# Fitting a minibinder to an Aquirufa thioredoxin

The binder covers the surface around the Trp-Cys-Gly-Pro-Cys motif of a thioredoxin family protein from Aquirufa, including an adjoining helix and nearby loops. It is an 87-residue minibinder that meets this surface with helices, loops and strands.

Target sequence: MKYLLIALLAISLTTTAQDEPAGVRFFEGTFRQAMAKAKKENKGIMFDAYTTWCGPCKVLKSKVFPNPELGAYINEHFVSIGVDMEAGEGPALANMYPLEGYPTVFFLDASGKVKKKVLGLPQGGAKELLAIAKSIK

Starting binder: DDDDYDDYEEEFKEYEEEFKEYVKKPNPKVKKVVDEVVKEYKEKGDEVYLAGHPKDPNPNRKIVGIFIAYKKDGKKVFIFIRKRIPQ

Here is the predicted structure of the unmutated complex.
């Protein structure tokens, strides 16, 4: 009956591999707290400026940010924060970071300086957004 | 291959249906704002191939949301724009 223990160990190993976080992980807190975290960790900021009734924003969240390859790179190099630009601190941030439409993904340094601005939902999805993120010095 | 991404258009069917309802009974002030934005994006891109406007969840703001799907240099762009409705 030694073979039953081996099978249980094999199942355990595969389950552990499947628990890896997938997709972009969003910081829960204020924009100022995200900046402090980015500075502490020597990372940039990926700032997803959205509204709750923006269809392309919903697609970005449901189809792009969950991508594992994008998430692995973004989580390593950026603190990510999503801000509803119509609520909370959003209106004040909209004055600081003017935008033409939604979504707008800003790539910032830890001090909040804009390094890259991505307007709209890109047709190339996660692959395109990943290429843009990698292009930032 | 691929410049031909159609995957996202299924996700925007609700805007197309809302736009069909709008066309039946257009509000003239809303129509004017929507038409102006659509014209702007036709001038920026090669083609505007879908437009719509979802209802504002906070209607007291007198704001129209405008969904635009347009092509520029062979690439599709999907954007949402907020505009104030004139009094």

All structures and binding outcomes here are computed estimates, and none has been measured. Each mutant is made from, and compared with, the best design so far, called the parent sequence. Residues belong to the binder unless marked as the target's. Mutations arrive in groups, so their individual effects can only be inferred.

## Around the target's active-site motif

Q: Does the mutant with tryptophan in place of Asp56, valine in place of Pro57 and tyrosine in place of Arg82 show enhanced predicted affinity over the parent sequence?

A: No, greatly diminished. In the parent, loop residues Asp56 and Pro57 join Arg82, on the third strand, against target Trp53. Arg82 also forms a salt bridge with target Glu86, which neutral tyrosine cannot replace. The mutant has no reliable modelled position.

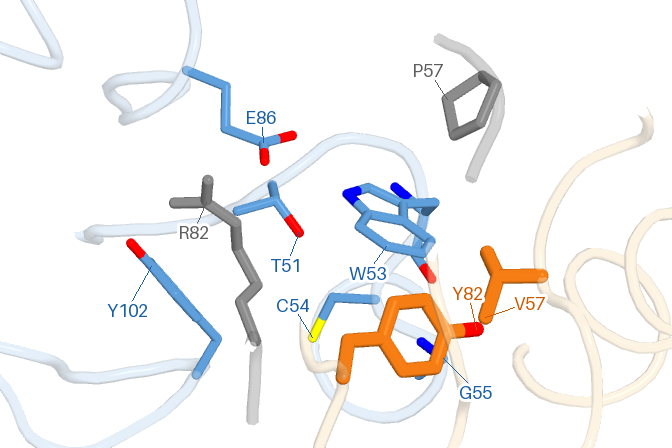
Tyr82 and Val57 on the parent's pose near target Trp53, Glu86 and Tyr102, with old side chains gray, new ones orange and target residues blue. These views use one predicted model apiece and draw its polar contacts as dashes; only those that persist from model to model count as bonds in the text.

Q: What do isoleucine in place of Tyr15 and lysine in place of Tyr41 do to predicted affinity?

A: They lower it sharply. Tyr15, on the first helix, hydrogen-bonds to the backbone of target Gly55, something isoleucine's side chain cannot do. Tyr41, on the second helix, only grazes target Glu100. How the mutant would dock is uncertain.

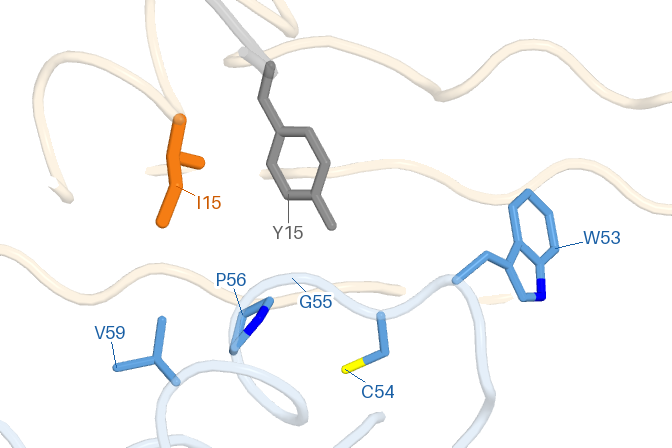
Ile15 on the parent's pose near target Gly55, Pro56 and Val59.

Q: Are lysine in place of Arg61 and tyrosine in place of Phe80 predicted to help or hurt?

A: They hurt. Lysine keeps the loop's charge but loses Arg61's salt bridge to target Glu86. On the third strand, Tyr80 retains the backbone hydrogen bond to target Tyr102 but gives up packing on target Trp53 and Pro56. The added hydroxyl may fit this nonpolar spot poorly.

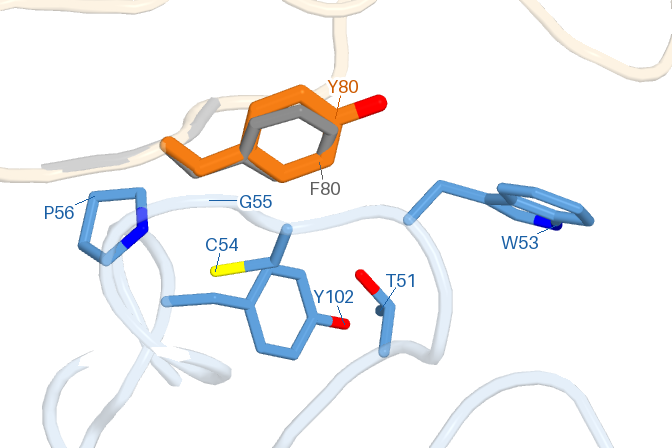
Tyrosine in place of Phe80, beside target Trp53, Cys54, Pro56 and Tyr102.

Q: What is the predicted verdict on phenylalanine in place of Tyr5, glutamine in place of Arg61, tyrosine in place of Phe67 and asparagine in place of Phe80?

A: A major hindrance, leaving no dependable pose. Tyr5 meets target Gln123 in the parent, and Phe67 meets target Pro56. Likelier causes are the loss of Arg61's charge and of the Phe80 ring, whose packing small, polar asparagine cannot reproduce.

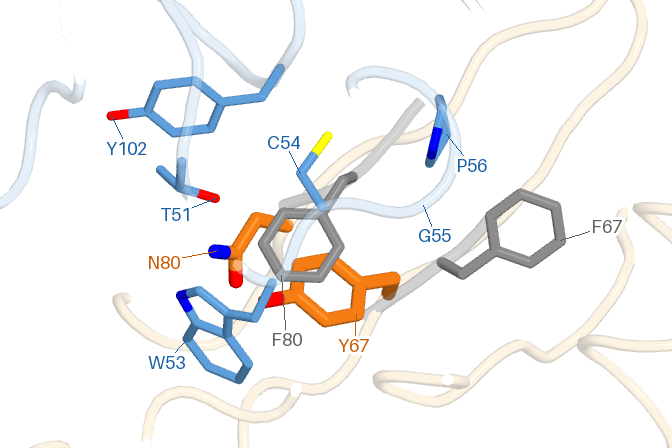
Asn80 and Tyr67 on the parent's pose near target Trp53, Pro56 and Tyr102.

## The helices and neighbouring contacts

Q: Do valine in place of Tyr15, glutamate in place of Asp56 and phenylalanine in place of Pro57 enhance predicted affinity?

A: No, they diminish it. Val15 touches target Val59 instead of bonding to target Gly55, and Glu11 loses its salt bridge to target Lys63. Both loop positions let go of target Trp53, suggesting that larger side chains do not simply reach further here.

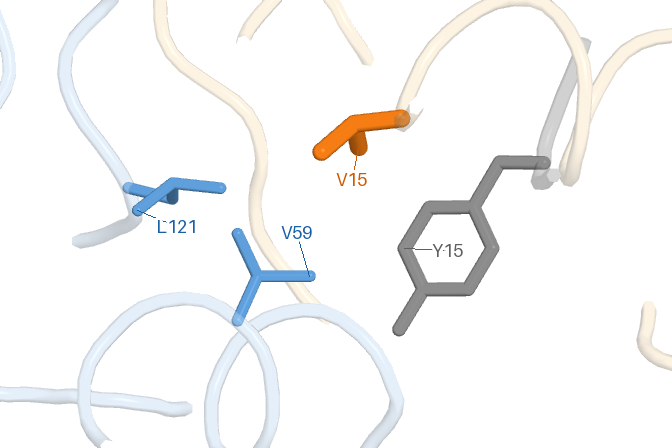
Valine in place of Tyr15 near target Val59 and Leu121, with the parent overlaid on the mutant's pose.

Q: What happens to predicted affinity with aspartate in place of Tyr41, tyrosine in place of Phe67 and leucine in place of Ile79?

A: It falls. Tyr67 still packs on target Pro56, and Leu79 adds target Tyr102 to its contacts. However, Asp41 makes no lasting contact, and Tyr8 shifts from target Val59 and Leu121 toward target Gly124 and Gly125. That exchange may cost nonpolar packing.

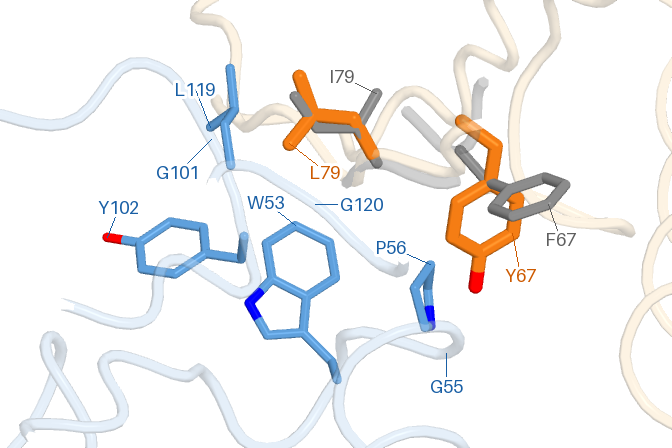
Leu79 and Tyr67 beside target Pro56, Gly101, Tyr102 and Leu119.

Q: Should aspartate in place of Glu14 and arginine in place of Lys55 help or hurt predicted binding?

A: Neither. Both preserve charge at the margins of the interface. Position 14 stays clear of the target and position 55 just brushes target Trp53, so the parent sequence stands.

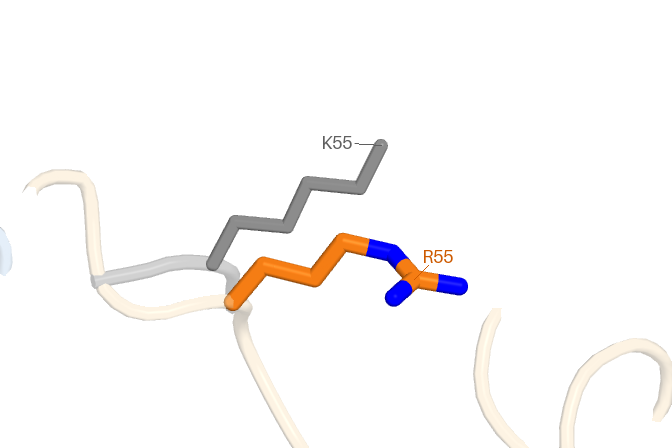
Arginine in place of Lys55, with no target residue near enough to draw.

Q: Are valine in place of Phe12, isoleucine in place of Arg61 and asparagine in place of Ile81 a predicted help, a hindrance or neither?

A: A severe hindrance, with no credible docking. Phe12 reaches from the first helix across target Gly55, Pro56, Val59 and Leu121, a patch probably too broad for valine. Ile61 cannot form a salt bridge. Ile81 hardly meets the target, though a polar replacement could unsettle its strand.

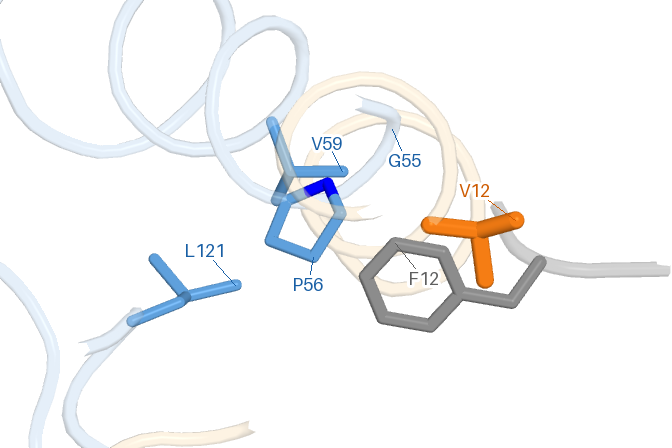
Val12 on the parent's pose near target Pro56, Val59 and Leu121.

Q: Is predicted affinity enhanced by glutamate in place of Val77 and histidine in place of Phe80?

A: No, much diminished, and the pose is unresolved. Val77 lies lightly against target Leu119 and Leu121, unpromising neighbours for a charge. Histidine keeps a ring at position 80, but a smaller, more polar one that may suit target Trp53 and Pro56 less well.

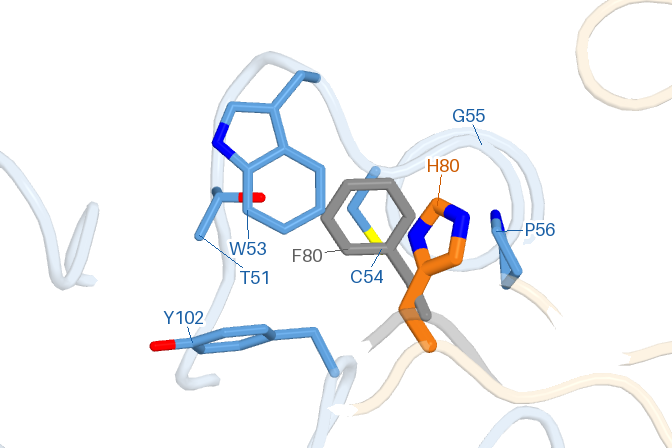
Histidine in place of Phe80, near target Trp53, Pro56 and Tyr102.

Q: What do phenylalanine in place of Tyr5, lysine in place of Tyr15 and lysine in place of Arg61 do to predicted affinity?

A: They lower it. None holds a steady contact, so the former links to target Gln123, Gly55 and Glu86 all go. Again lysine fails to stand in for Arg61, perhaps because arginine's longer, forked tip reaches the carboxylate more easily.

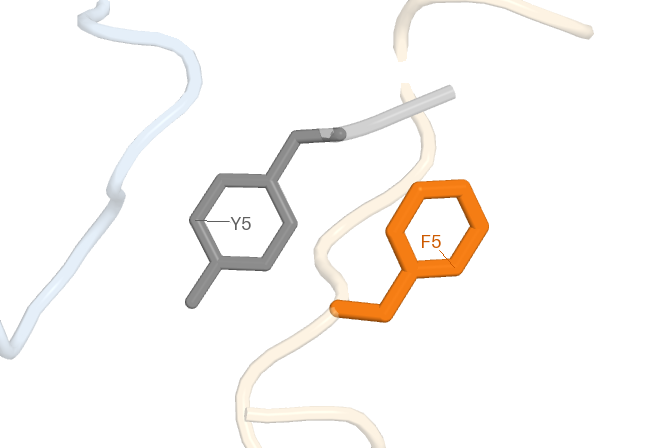
Phenylalanine in place of Tyr5, with the parent overlaid on the mutant's pose and no target residue in range.

Q: Are arginine in place of Tyr8 and isoleucine in place of Pro54 predicted to help or hurt?

A: They help, and this mutant becomes the parent sequence. At the end of the first strand, Ile54 packs on target Trp53, which proline only skimmed. Arg8 gives up most of tyrosine's packing, but Tyr15 gains target Val59 and Leu121, and Glu14 pairs with target Lys63. Either the added nonpolar contact or the rearranged helix contacts could explain the gain.

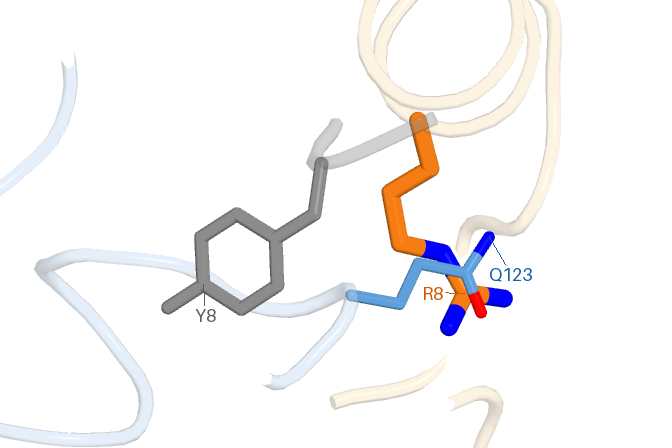
Arginine in place of Tyr8 near target Gln123, with the parent overlaid on the mutant's pose.

## The strands and their surroundings

Q: What is the predicted verdict on lysine in place of Gly65, methionine in place of Phe78 and glutamate in place of Ile79?

A: A large hindrance, with no trustworthy pose. Gly65, on the second strand, sits by target Trp53, where lysine may not fit. Phe78 packs on target Pro56 and Leu121, while Glu79 would bring a charge to the spot where isoleucine meets target Gly101 and Leu119.

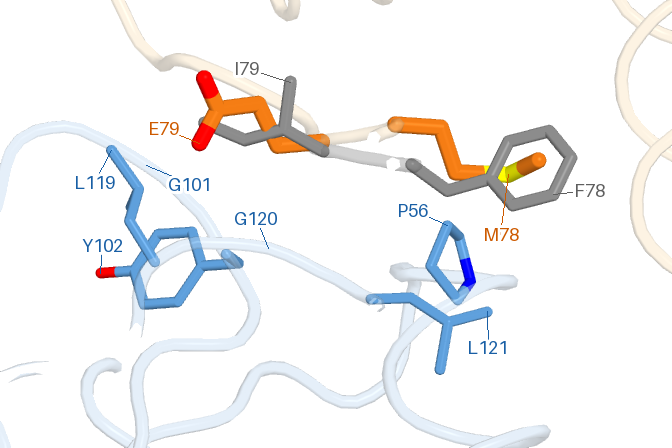
Met78 and Glu79 near target Pro56, Gly101, Leu119 and Leu121.

Q: Do tryptophan in place of Tyr15, valine in place of Ile54 and tryptophan in place of Lys75 enhance predicted affinity?

A: No, it is comparable, and the parent stays. Trp15 keeps tyrosine's packing and adds target Val64, Val54 still meets target Trp53, and position 75 remains peripheral. Glu14 loses its salt bridge while Tyr22 gains a hydrogen bond to target Gly55, so the changes may cancel.

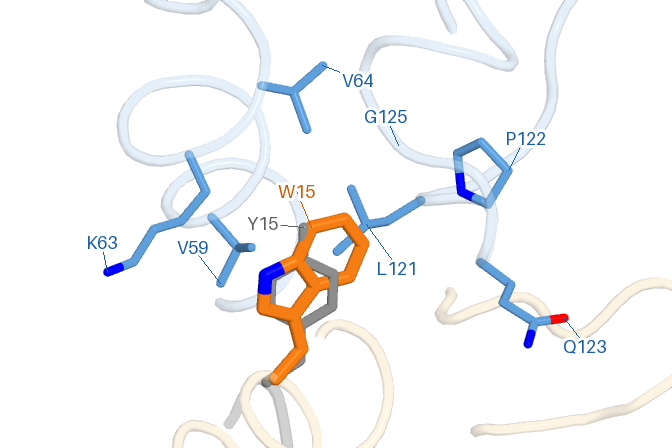
Tryptophan in place of Tyr15, beside target Val59, Lys63, Val64 and Leu121.

Q: How do glutamine in place of Glu18 and glutamine in place of Gly65 affect predicted affinity?

A: They lower it steeply, and no convincing pose emerges. The original residues only graze target Val59 and Trp53, respectively, so lost contacts explain little. Glycine may be leaving necessary room for that tryptophan or for the binder's own fold.

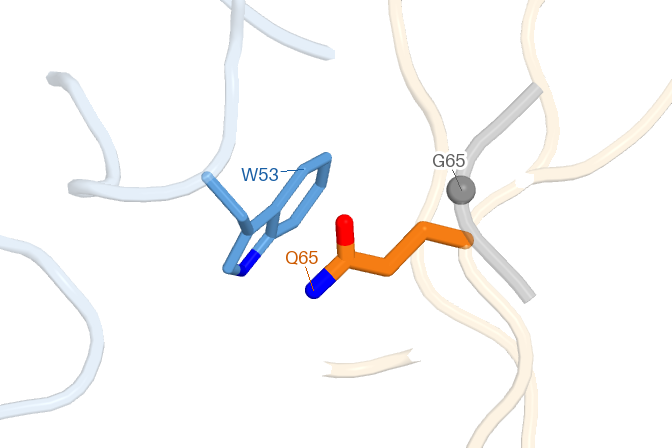
Glutamine in place of Gly65, near target Trp53.

Q: Do tyrosine in place of Phe19 and alanine in place of Phe78 help or hurt predicted binding?

A: Neither, so they are not kept. Tyr19, on the first helix, loses packing on target Gly55, Pro56 and Val59. Ala78 stops packing on target Leu121 but keeps its backbone hydrogen bond there and still touches target Pro56. The ring at 78 appears dispensable.

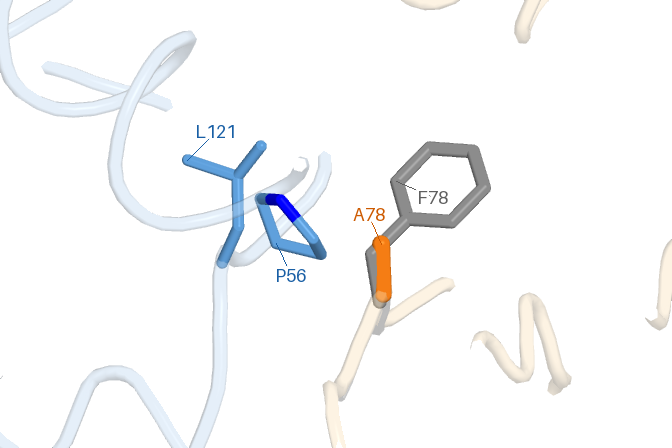
Alanine in place of Phe78, beside target Pro56 and Leu121.

Q: Are glutamate in place of Asp4, leucine in place of Phe67 and valine in place of Ile79 a predicted help, a hindrance or neither?

A: A help, and all three enter the parent sequence. Leu67, on the second strand, packs on target Pro56, which Phe67 no longer held steadily. Val79 keeps target Gly101 and Leu119, Glu4 makes no steady contact, and Tyr22 gains a hydrogen bond to target Gly55. The smaller nonpolar side chains may let the strands sit more snugly.

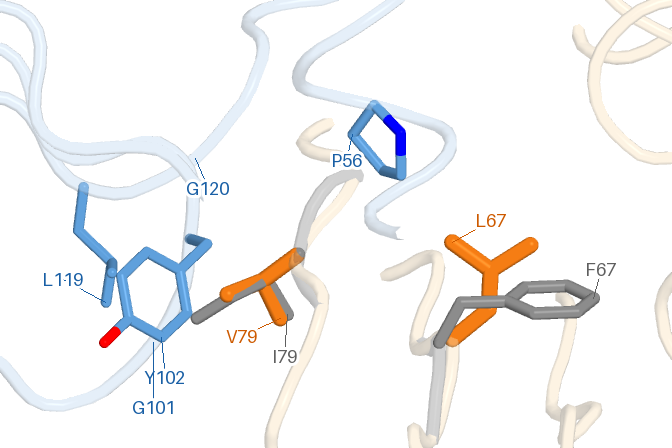
Val79 and Leu67 beside target Pro56, Gly101 and Leu119.

Q: Is predicted affinity enhanced with phenylalanine in place of Tyr41, glutamate in place of Asp56, proline in place of Gly65 and phenylalanine in place of Lys76?

A: No, heavily diminished. Phe76 retains backbone bonding to target Gln123, and Phe41 loses only a faint contact. Glu56 leaves target Trp53, and Phe19 leaves target Gly55 and Pro56. Pro65 does pack on target Trp53, but it may crowd the site or distort its strand.

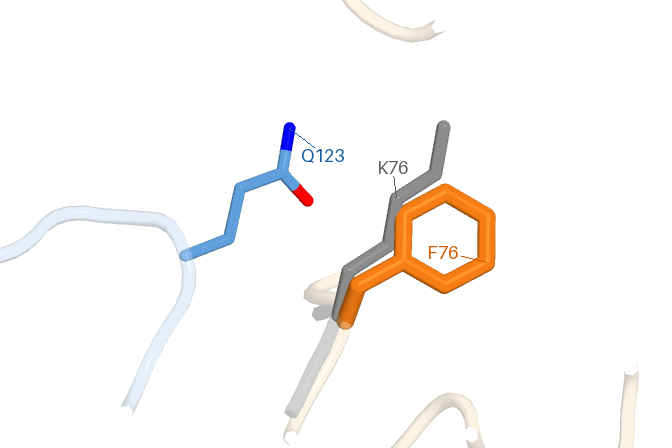
Phenylalanine in place of Lys76, beside target Gln123.

## The first helix and third strand

Q: What do phenylalanine in place of Tyr5, phenylalanine in place of Arg8, alanine in place of Phe78 and arginine in place of Lys83 do to predicted affinity?

A: They raise it, giving a new parent sequence. Positions 5 and 8 had no stable contacts. Now Phe5 packs on target Asn67, Glu69, Ala126, Lys127 and Leu130, and Phe8 on target Val59, Lys63, Val64, Leu121, Gln123 and Gly125. Ala78 keeps its backbone bond, and Arg83 just brushes target Glu100. The two rings probably anchor the helix. Phe5 made no such contacts in an earlier mutant, so it may depend on Phe8 or on room left by Ala78.

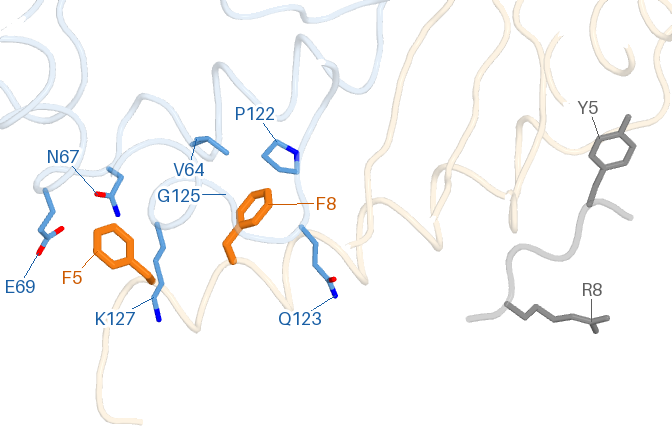
Phe8 and Phe5 near target Val64, Asn67, Gln123 and Lys127, with the parent overlaid on the mutant's pose.

Q: Are tyrosine in place of Phe5 and tyrosine in place of Val77 predicted to help or hurt?

A: They hurt, and the parent stays. Tyr77 trades target Gly120 for packing on target Leu121 and Pro122 and a hydrogen bond to target Glu128. But Tyr5 loses phenylalanine's contacts, and Phe8 leaves target Val59 and Lys63. The hydroxyl at 5 may not fit, or the bulk at 77 may displace the helix.

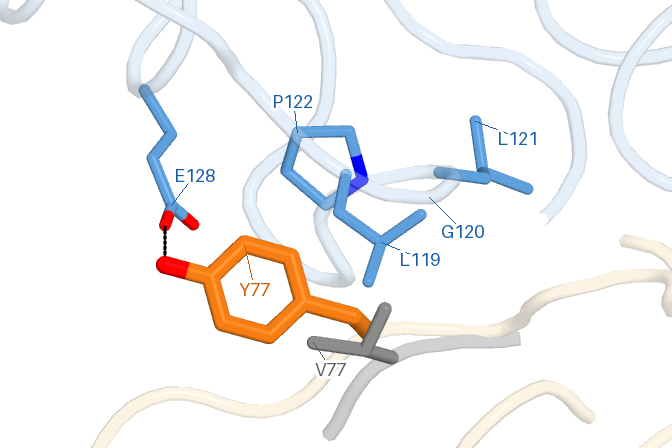
Tyrosine in place of Val77, beside target Leu121, Pro122 and Glu128.

## The whole interface

The best design carries Glu4, Phe5, Phe8, Ile54, Leu67, Ala78, Val79 and Arg83. It is predicted to bind far better than the starting binder, with a confidently modelled interface.

Final binder: DDDEFDDFEEEFKEYEEEFKEYVKKPNPKVKKVVDEVVKEYKEKGDEVYLAGHIKDPNPNRKIVGILIAYKKDGKKVAVFIRRRIPQ

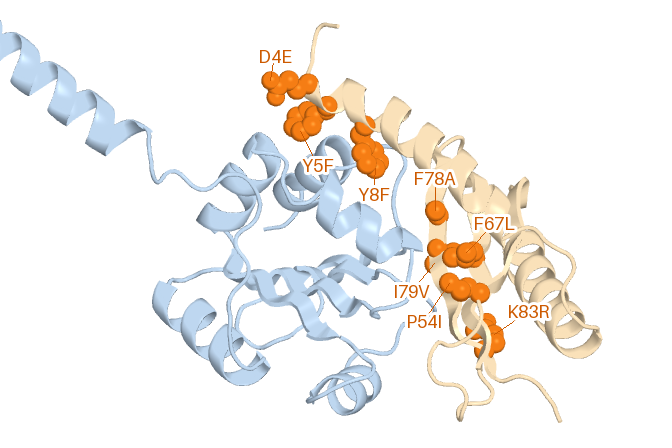
The final complex, with the target pale blue, the binder pale orange and side chains that differ from the start as orange spheres.

The predictions favor an aromatic face on the first helix: phenylalanine at 5, 8 and 12, and tyrosine at 15, where tryptophan also seems tolerated. These rings cover the target from Pro56 and Val59 across Leu121 to Leu130.

Along the third strand, they favor backbone hydrogen bonds from positions 76, 78 and 80 to target Gln123, Leu121 and Tyr102. Compact nonpolar side chains suit 77 to 79 and nearby 67, while 80 does best as phenylalanine.

Around target Trp53, they favor isoleucine or valine at 54, together with Asp56, Pro57 and Ile63. Arg61 and Arg82 supply salt bridges to target Glu86, while Lys44 pairs with target Glu100 and Asp3 with target Lys127.

The changes to avoid, each seen only alongside other mutations, are replacing Gly65 or either of those arginines, enlarging 56 and 57, removing the ring at 12 or 15, making 80 more polar, and putting a negative charge at 77 or 79.